# Shaping an antibody against a cupin domain

A histidine on a helix of the target, a Cupin type-2 domain-containing protein, lay where both chains of an antibody Fv converged. The structures described here were computed rather than measured, and every binding outcome was a prediction drawn from those models.

Target: MSYAKTNLRAVEDQAVKHGLSDHQEARFARTELGAAATGLAYLRVKPGMREAFAHRHGEAEEVVVVLSGGGRVKLDDELVDLTALDAVRVSPGVTRAFEAGDDGLEVLVFGPHVEGDAEIVQDFWDSY

Starting antibody: VH: QVQLQQWGAGLLKPSETLSLTCAVYGGSLGDHYWSWIRQPPGKGLEWIGEISESGSTNYNPSLKSRVTMSVDTSKNQFSLKVSSVTAADTAVYFCARTEDLIPAMGVWGKGTTVTVSS VL: QSVLTQPPSASGTPGQRVSISCSGSSSNIGAEPVWWYQQLPGTAPKLLIFVNNYRPSGVPDRFSGSKSGTSASLAISGLRSEDEADYYCAARDRSLRAIVFGTGTKVTVL

The two are predicted to dock like this:
Amino acid sequence: MSYAKTNLRAVEDQAVKHGLSDHQEARFARTELGAAATGLAYLRVKPGMREAFAHRHGEAEEVVVVLSGGGRVKLDDELVDLTALDAVRVSPGVTRAFEAGDDGLEVLVFGPHVEGDAEIVQDFWDSY
Amino acid sequence: QVQLQQWGAGLLKPSETLSLTCAVYGGSLGDHYWSWIRQPPGKGLEWIGEISESGSTNYNPSLKSRVTMSVDTSKNQFSLKVSSVTAADTAVYFCARTEDLIPAMGVWGKGTTVTVSS
Amino acid sequence: QSVLTQPPSASGTPGQRVSISCSGSSSNIGAEPVWWYQQLPGTAPKLLIFVNNYRPSGVPDRFSGSKSGTSASLAISGLRSEDEADYYCAARDRSLRAIVFGTGTKVTVL
């Protein structure tokens, strides 16, 4: 097919099945869209909460676009404030995790699809 | 809801090749790694390896020389072969899926008992 | 071959707390998240704890996990007869580039 369309709200929320709904929604659209080369994720961090796990990519550059709300993203040892329509490019090897403000934080995350590229990083918020 | 159904020959002679297949229902092969794990009678779990939809593999070093995995995207299936089996390969073999949000095996097949005669 | 060591057995009476240790190294537990599996007799393993201390939906909060240094621990509080099972820790090992399981602990409810 030359194209595919879905609504991200119709994509399965992985946080529900893993018991993480107190923190977030996480919806991964690549397979739903039949995309070969592009990863796309929708992430909603609930008001005042942090994303459950920090992670980094070995090879993929990612771009984050804030859809609504605000908060901040921790990038390695730096905190960057976020507001709607901010865009952030995250290089490979940079560990990242989101924290929502009082209104919550919705973001899109996209970049090249690279199999096995993600790594969970623990205790990322311990120094903060 | 994703379910895994597995099958293959349950009784082998030494030197034969073990061949097992796992079919995926209620989901696709994409965005996941697919594993095989075995458990000898009365013993613990041993990870054999994993394969992606694109066919990229990662095998347990202790078994790597005898193990081959493959994927058939048209049938939504993945398979395990273990060559040159001996009695030490007698075990229950499980297929499993690594989850999207967490790198843990959260969906498992029911297991296939494989016995290698002496 | 397992590189994570667990006690072969643990026991308690109903209502007691039972803890299961899992001893690893800097290439696995020291660097990577720890998972725990429960295996009832004759069944496939079930994910019980992921990323050290998180519970999937449907796992009671009387199961808890922790990690310190190169060791991890699973605790079962309020022990019940249905908790009688084998328990395995697991982690990725960076040196082996493999997933490694613990040696397994059989929990008996007395």

Numbering runs sequentially along each chain, following no antibody scheme. Antibody residues carry VH or VL; all others, including that histidine, H18, belong to the target. Each candidate was made from, and compared with, the working design, meaning the best one so far.

## The rim, from E115 to R30

With VH S52->N + VH R97->G, the antibody was predicted to associate far less readily than the starting design. VH S52 had hydrogen-bonded to E115, while VH R97 had sat near the like-charged K17. Glycine would remove that repulsion but might also loosen the base of CDR-H3. No reliable bound structure emerged, so the cause remained open.

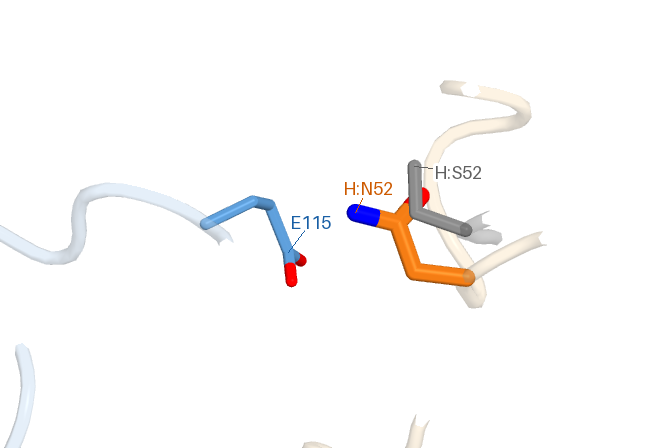
VH S52->N beside E115, with the old side chain in gray, the new one in orange and the target in blue. In every panel, a dashed line is a polar contact in that particular model; a bond that most other predictions lack is treated as absent in the text.

VH P103->I + VL R94->N came out about equivalent in predicted binding and was not kept. The isoleucine retained the proline's contact with I120 and added A118. VL R94 had formed a salt bridge with E119 while lying near the positive R56, whereas the asparagine found no lasting partner. Gains and losses may have cancelled.

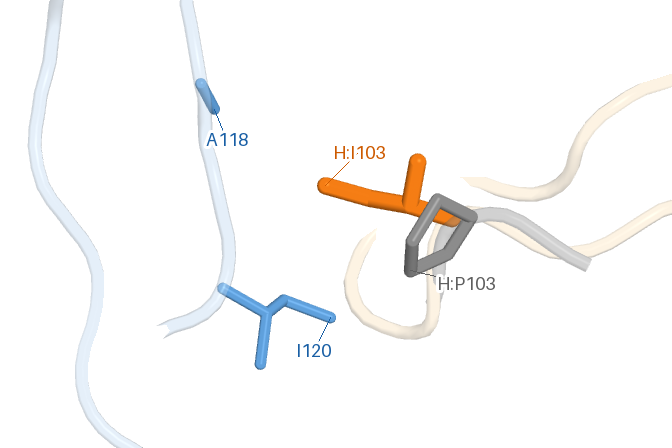
VH P103->I with A118 and I120.

As a result of VL P33->R + VL P56->T, predicted affinity fell steeply. VL P33 had rested against I120 and Q122, and VL P56 had only grazed H18. A long, charged arginine may have fitted poorly beside I120, and replacing prolines can alter loop shape, but the complex was too uncertain to show either effect.

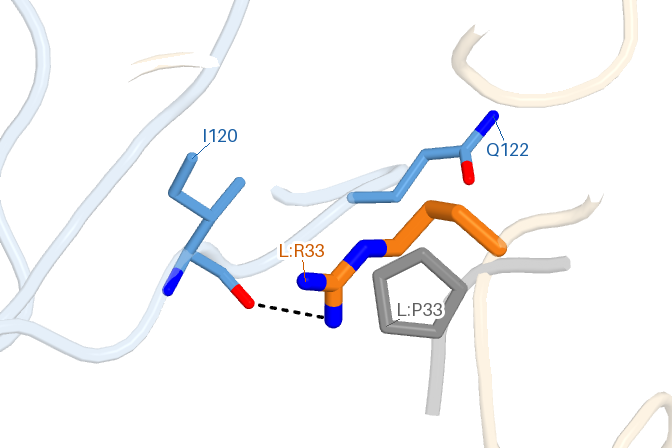
VL P33->R with I120 and Q122.

The complex bearing VH D31->Q + VL F50->L was likely far looser, so the start remained the working design. VH D31 had made a salt bridge with R30 and a hydrogen bond to T31; the framework residue VL F50 had covered H18, L20 and F53. Losing either the charge or the ring could have mattered, and the new side chains could not be placed with confidence.

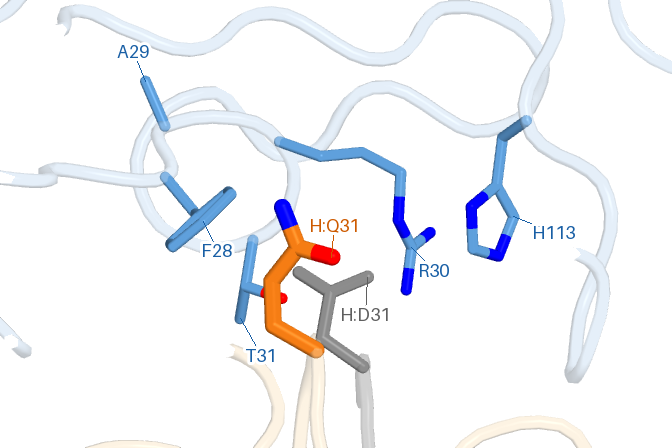
VH D31->Q among F28, A29, R30, T31 and H113.

## The VH loops at Q14 and G116

What VH D100->Q did, basically, was boost predicted binding by a wide margin, and this candidate became the working design. Like the aspartate, the glutamine touched and hydrogen-bonded to Q14, but it also reached F28. A longer, neutral side chain plausibly suited that aromatic neighbor better than a short acid. Elsewhere, VH L101 gained A26 and VL S57 made a backbone hydrogen bond with K17, although VL P33 lost I120.

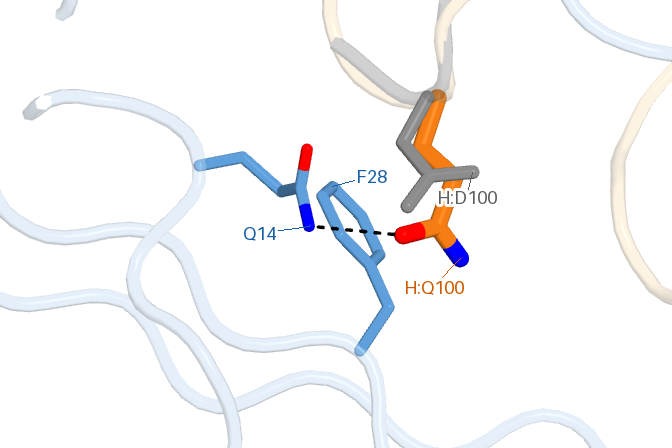
VH D100->Q with Q14 and F28.

The candidate carrying VH Q100->D + VL R97->K was expected to associate less readily than the working design. The restored aspartate lost F28 and only brushed Q14, while neither residue at VL 97 held a steady contact. This agreed with the preceding single mutation, and the glutamine stayed.

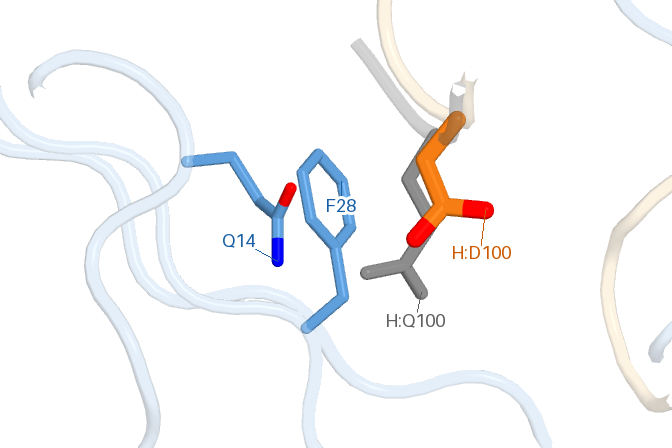
VH Q100->D with Q14 and F28.

Set against the working design, VH Y33->F + VL N53->K was predicted to bind better, and both mutations were carried forward. The tyrosine had lain against G116; the phenylalanine contacted E115 as well, perhaps because the ring settled differently without its hydroxyl. VL 53 had no stable partner before or after, though VL P33 regained I120. The benefit could not be assigned to either mutation alone.

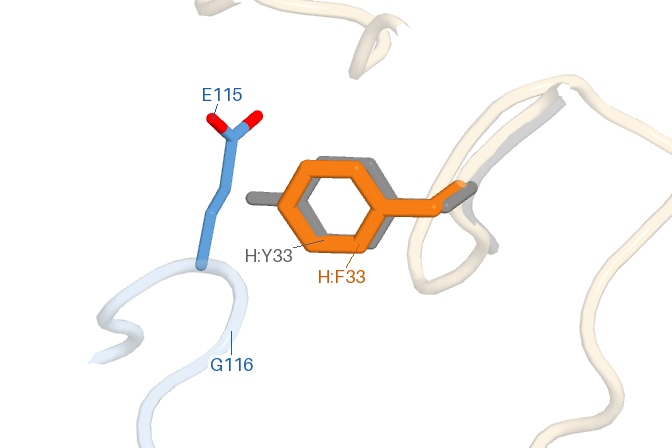
VH Y33->F beside E115 and G116.

## The patch of H18, L20 and F53

Following VH E53->R + VL F50->N, computed affinity decreased, and the pair was dropped. The arginine turned a salt bridge with R30 into a meeting of positive charges. The asparagine hydrogen-bonded to the side chain and backbone of H18 but gave up the ring's packing against H18, L20 and F53. Either change could have been costly, since new hydrogen bonds often fail to repay lost nonpolar burial.

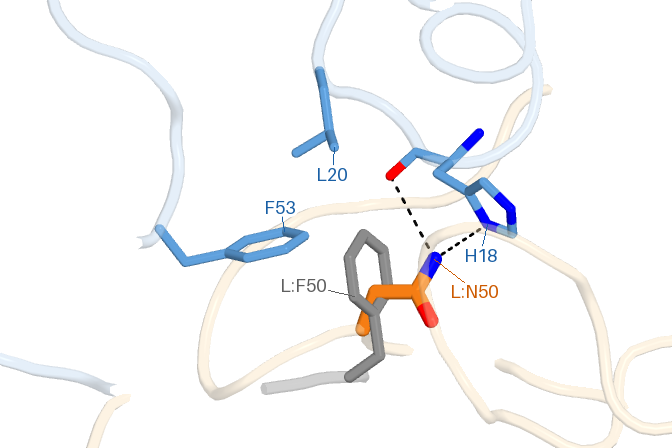
VL F50->N facing H18, L20 and F53.

The complex formed with VL Y54->F was likely about as tight as before, so the tyrosine was retained. The phenylalanine kept L20 and F53 and added A52. The ring, more than its hydroxyl, appeared to be what this patch used.

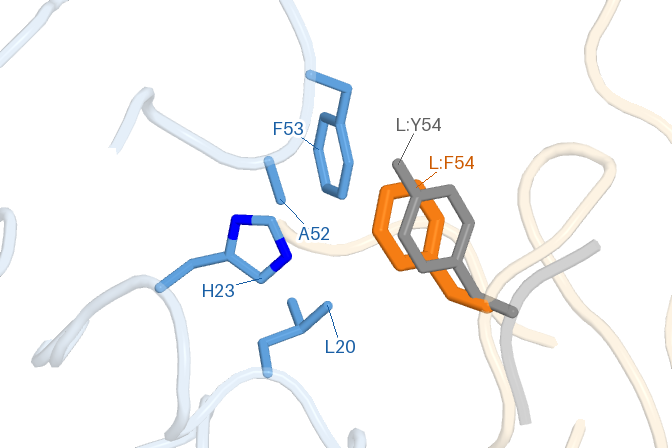
VL Y54->F among L20, H23, A52 and F53.

The effect of VL F50->W was to reduce predicted binding sharply. The tryptophan kept all three of the phenylalanine's partners and even hydrogen-bonded to the H18 backbone. Around it, however, VH I102 lost H18, VH P103 lost I120 and VL Y54 lost F53. The larger ring probably displaced its neighbors, a reason to inspect the whole interface after any mutation. VL F50 stayed.

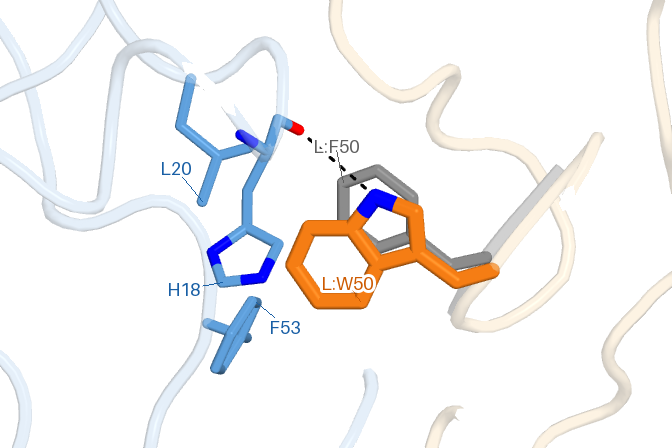
VL F50->W facing H18, L20 and F53.

## The VH loops across the site

With VH P103->L + VL S95->I, the antibody was predicted to associate more readily, and it became the working design. The leucine extended the proline's I120 contact to A118, and the backbone of VH L101 gained a hydrogen bond to Q14. VL 95 made no persistent contact in either form. Fuller nonpolar packing was a plausible reason, yet isoleucine at VH 103 had also reached A118 without a net gain. Side-chain shape or the accompanying mutations could have made the difference.

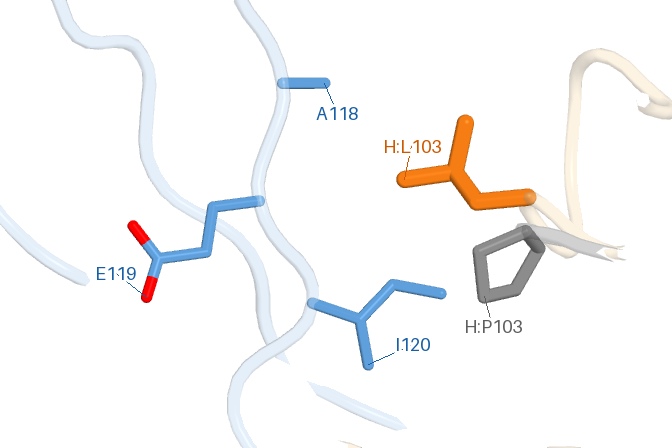
VH P103->L along A118, E119 and I120.

VH S54->L fared far worse than the working design in predicted binding. The serine had held E115 with both side-chain and backbone hydrogen bonds, whereas the leucine merely leaned on it, probably leaving the carboxylate short of polar partners. VH Q100 and VH L101 also lost their hydrogen bonds to Q14. The serine was kept.

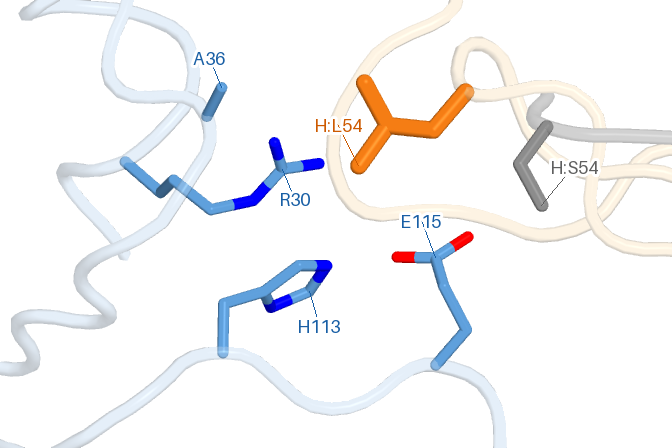
VH S54->L with R30, A36, H113 and E115.

As a result of VH I102->W, modelled affinity dropped. The isoleucine had touched only H18, while the tryptophan spread across Q14, A15, H18, L20, A26, F28 and F53. Meanwhile, VH E99 lost its salt bridge with K17, VH S54 its backbone hydrogen bond to E115, and VH F33 its contact with G116. The added bulk seemed to cost more than it supplied, and it was not adopted.

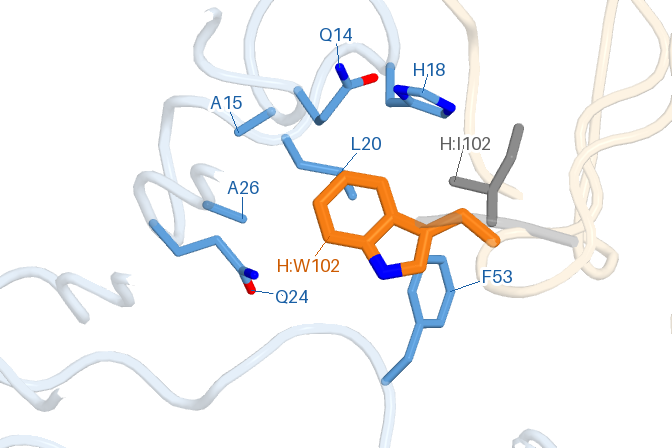
VH I102->W among Q14, A15, H18, L20, Q24, A26 and F53.

The complex bearing VH Q100->V + VL V51->Y was likely much looser, and this candidate was set aside. The valine still met F28, but its side chain could not hydrogen-bond to Q14, and the backbone bond from VH L101 to Q14 vanished too. The tyrosine contacted the same F53 and I120 as the smaller VL V51. Lost polar anchoring, crowding or both may have been responsible.

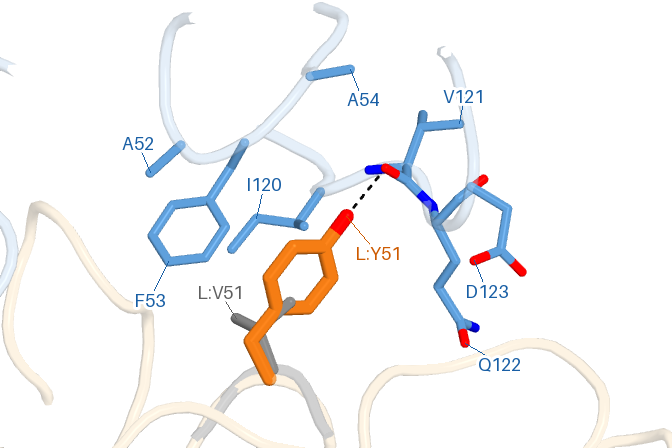
VL V51->Y with nearby target residues, including F53, I120 and Q122.

What VH S28->T did, in essence, was leave predicted binding as it was, and the serine remained. Both side chains only skimmed T31, so an extra methyl group at this edge presumably had little to act on.

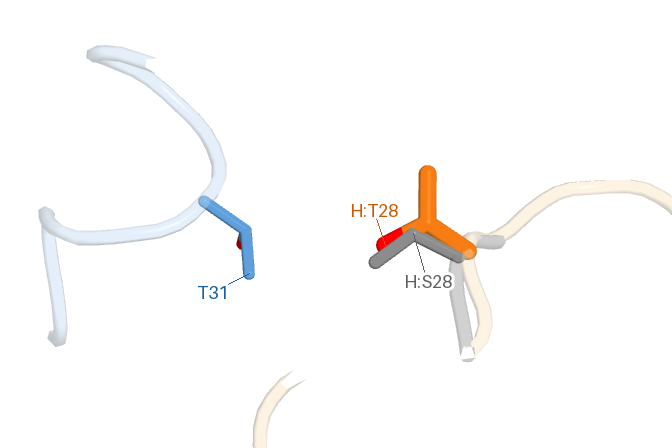
VH S28->T near T31.

## The whole interface

The best design overall combined VH Y33->F + VH D100->Q + VH P103->L + VL N53->K + VL S95->I. It was predicted to bind far better than the start, and its interface was modelled with confidence.

Final antibody: VH: QVQLQQWGAGLLKPSETLSLTCAVYGGSLGDHFWSWIRQPPGKGLEWIGEISESGSTNYNPSLKSRVTMSVDTSKNQFSLKVSSVTAADTAVYFCARTEQLILAMGVWGKGTTVTVSS VL: QSVLTQPPSASGTPGQRVSISCSGSSSNIGAEPVWWYQQLPGTAPKLLIFVNKYRPSGVPDRFSGSKSGTSASLAISGLRSEDEADYYCAARDRILRAIVFGTGTKVTVL

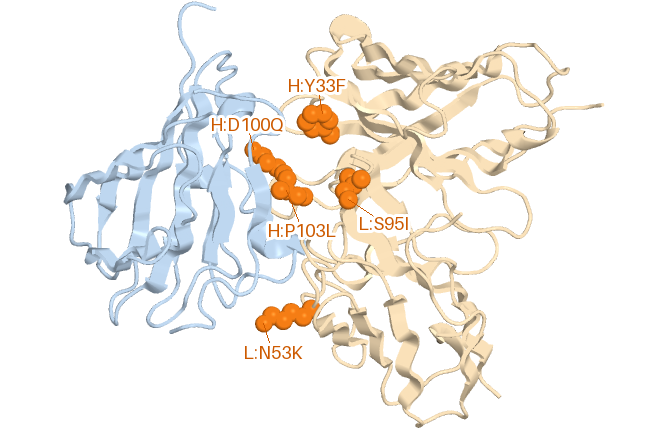
The final complex, with the target in pale blue, the antibody in pale orange and the side chains that differ from the start as orange spheres.

At the center, the predictions favored a neutral hydrogen-bonding side chain at VH 100, long enough to span Q14 and F28; glutamine there gave the only gain traced to a single mutation. Around H18, L20 and F53, they favored fitted hydrophobic groups: isoleucine at VH 102, phenylalanine at VL 50, and either tyrosine or phenylalanine at VL 54. Paired mutations gave less direct support to phenylalanine at VH 33, leucine at VH 103 over A118 and I120, and compact residues at VL 33 and VL 51.

At the rim, the favored designs offered E115 small hydrogen-bond donors at VH 52 and VH 54, and met R30 and K17 with acids at VH 31, VH 53 and VH 99. The predictions argued against replacing a donor to E115 with a hydrophobe and, more tentatively, against placing positive charge beside R30. They also disfavored tryptophan at VL 50 or VH 102, where it gained contacts of its own while other residues lost theirs.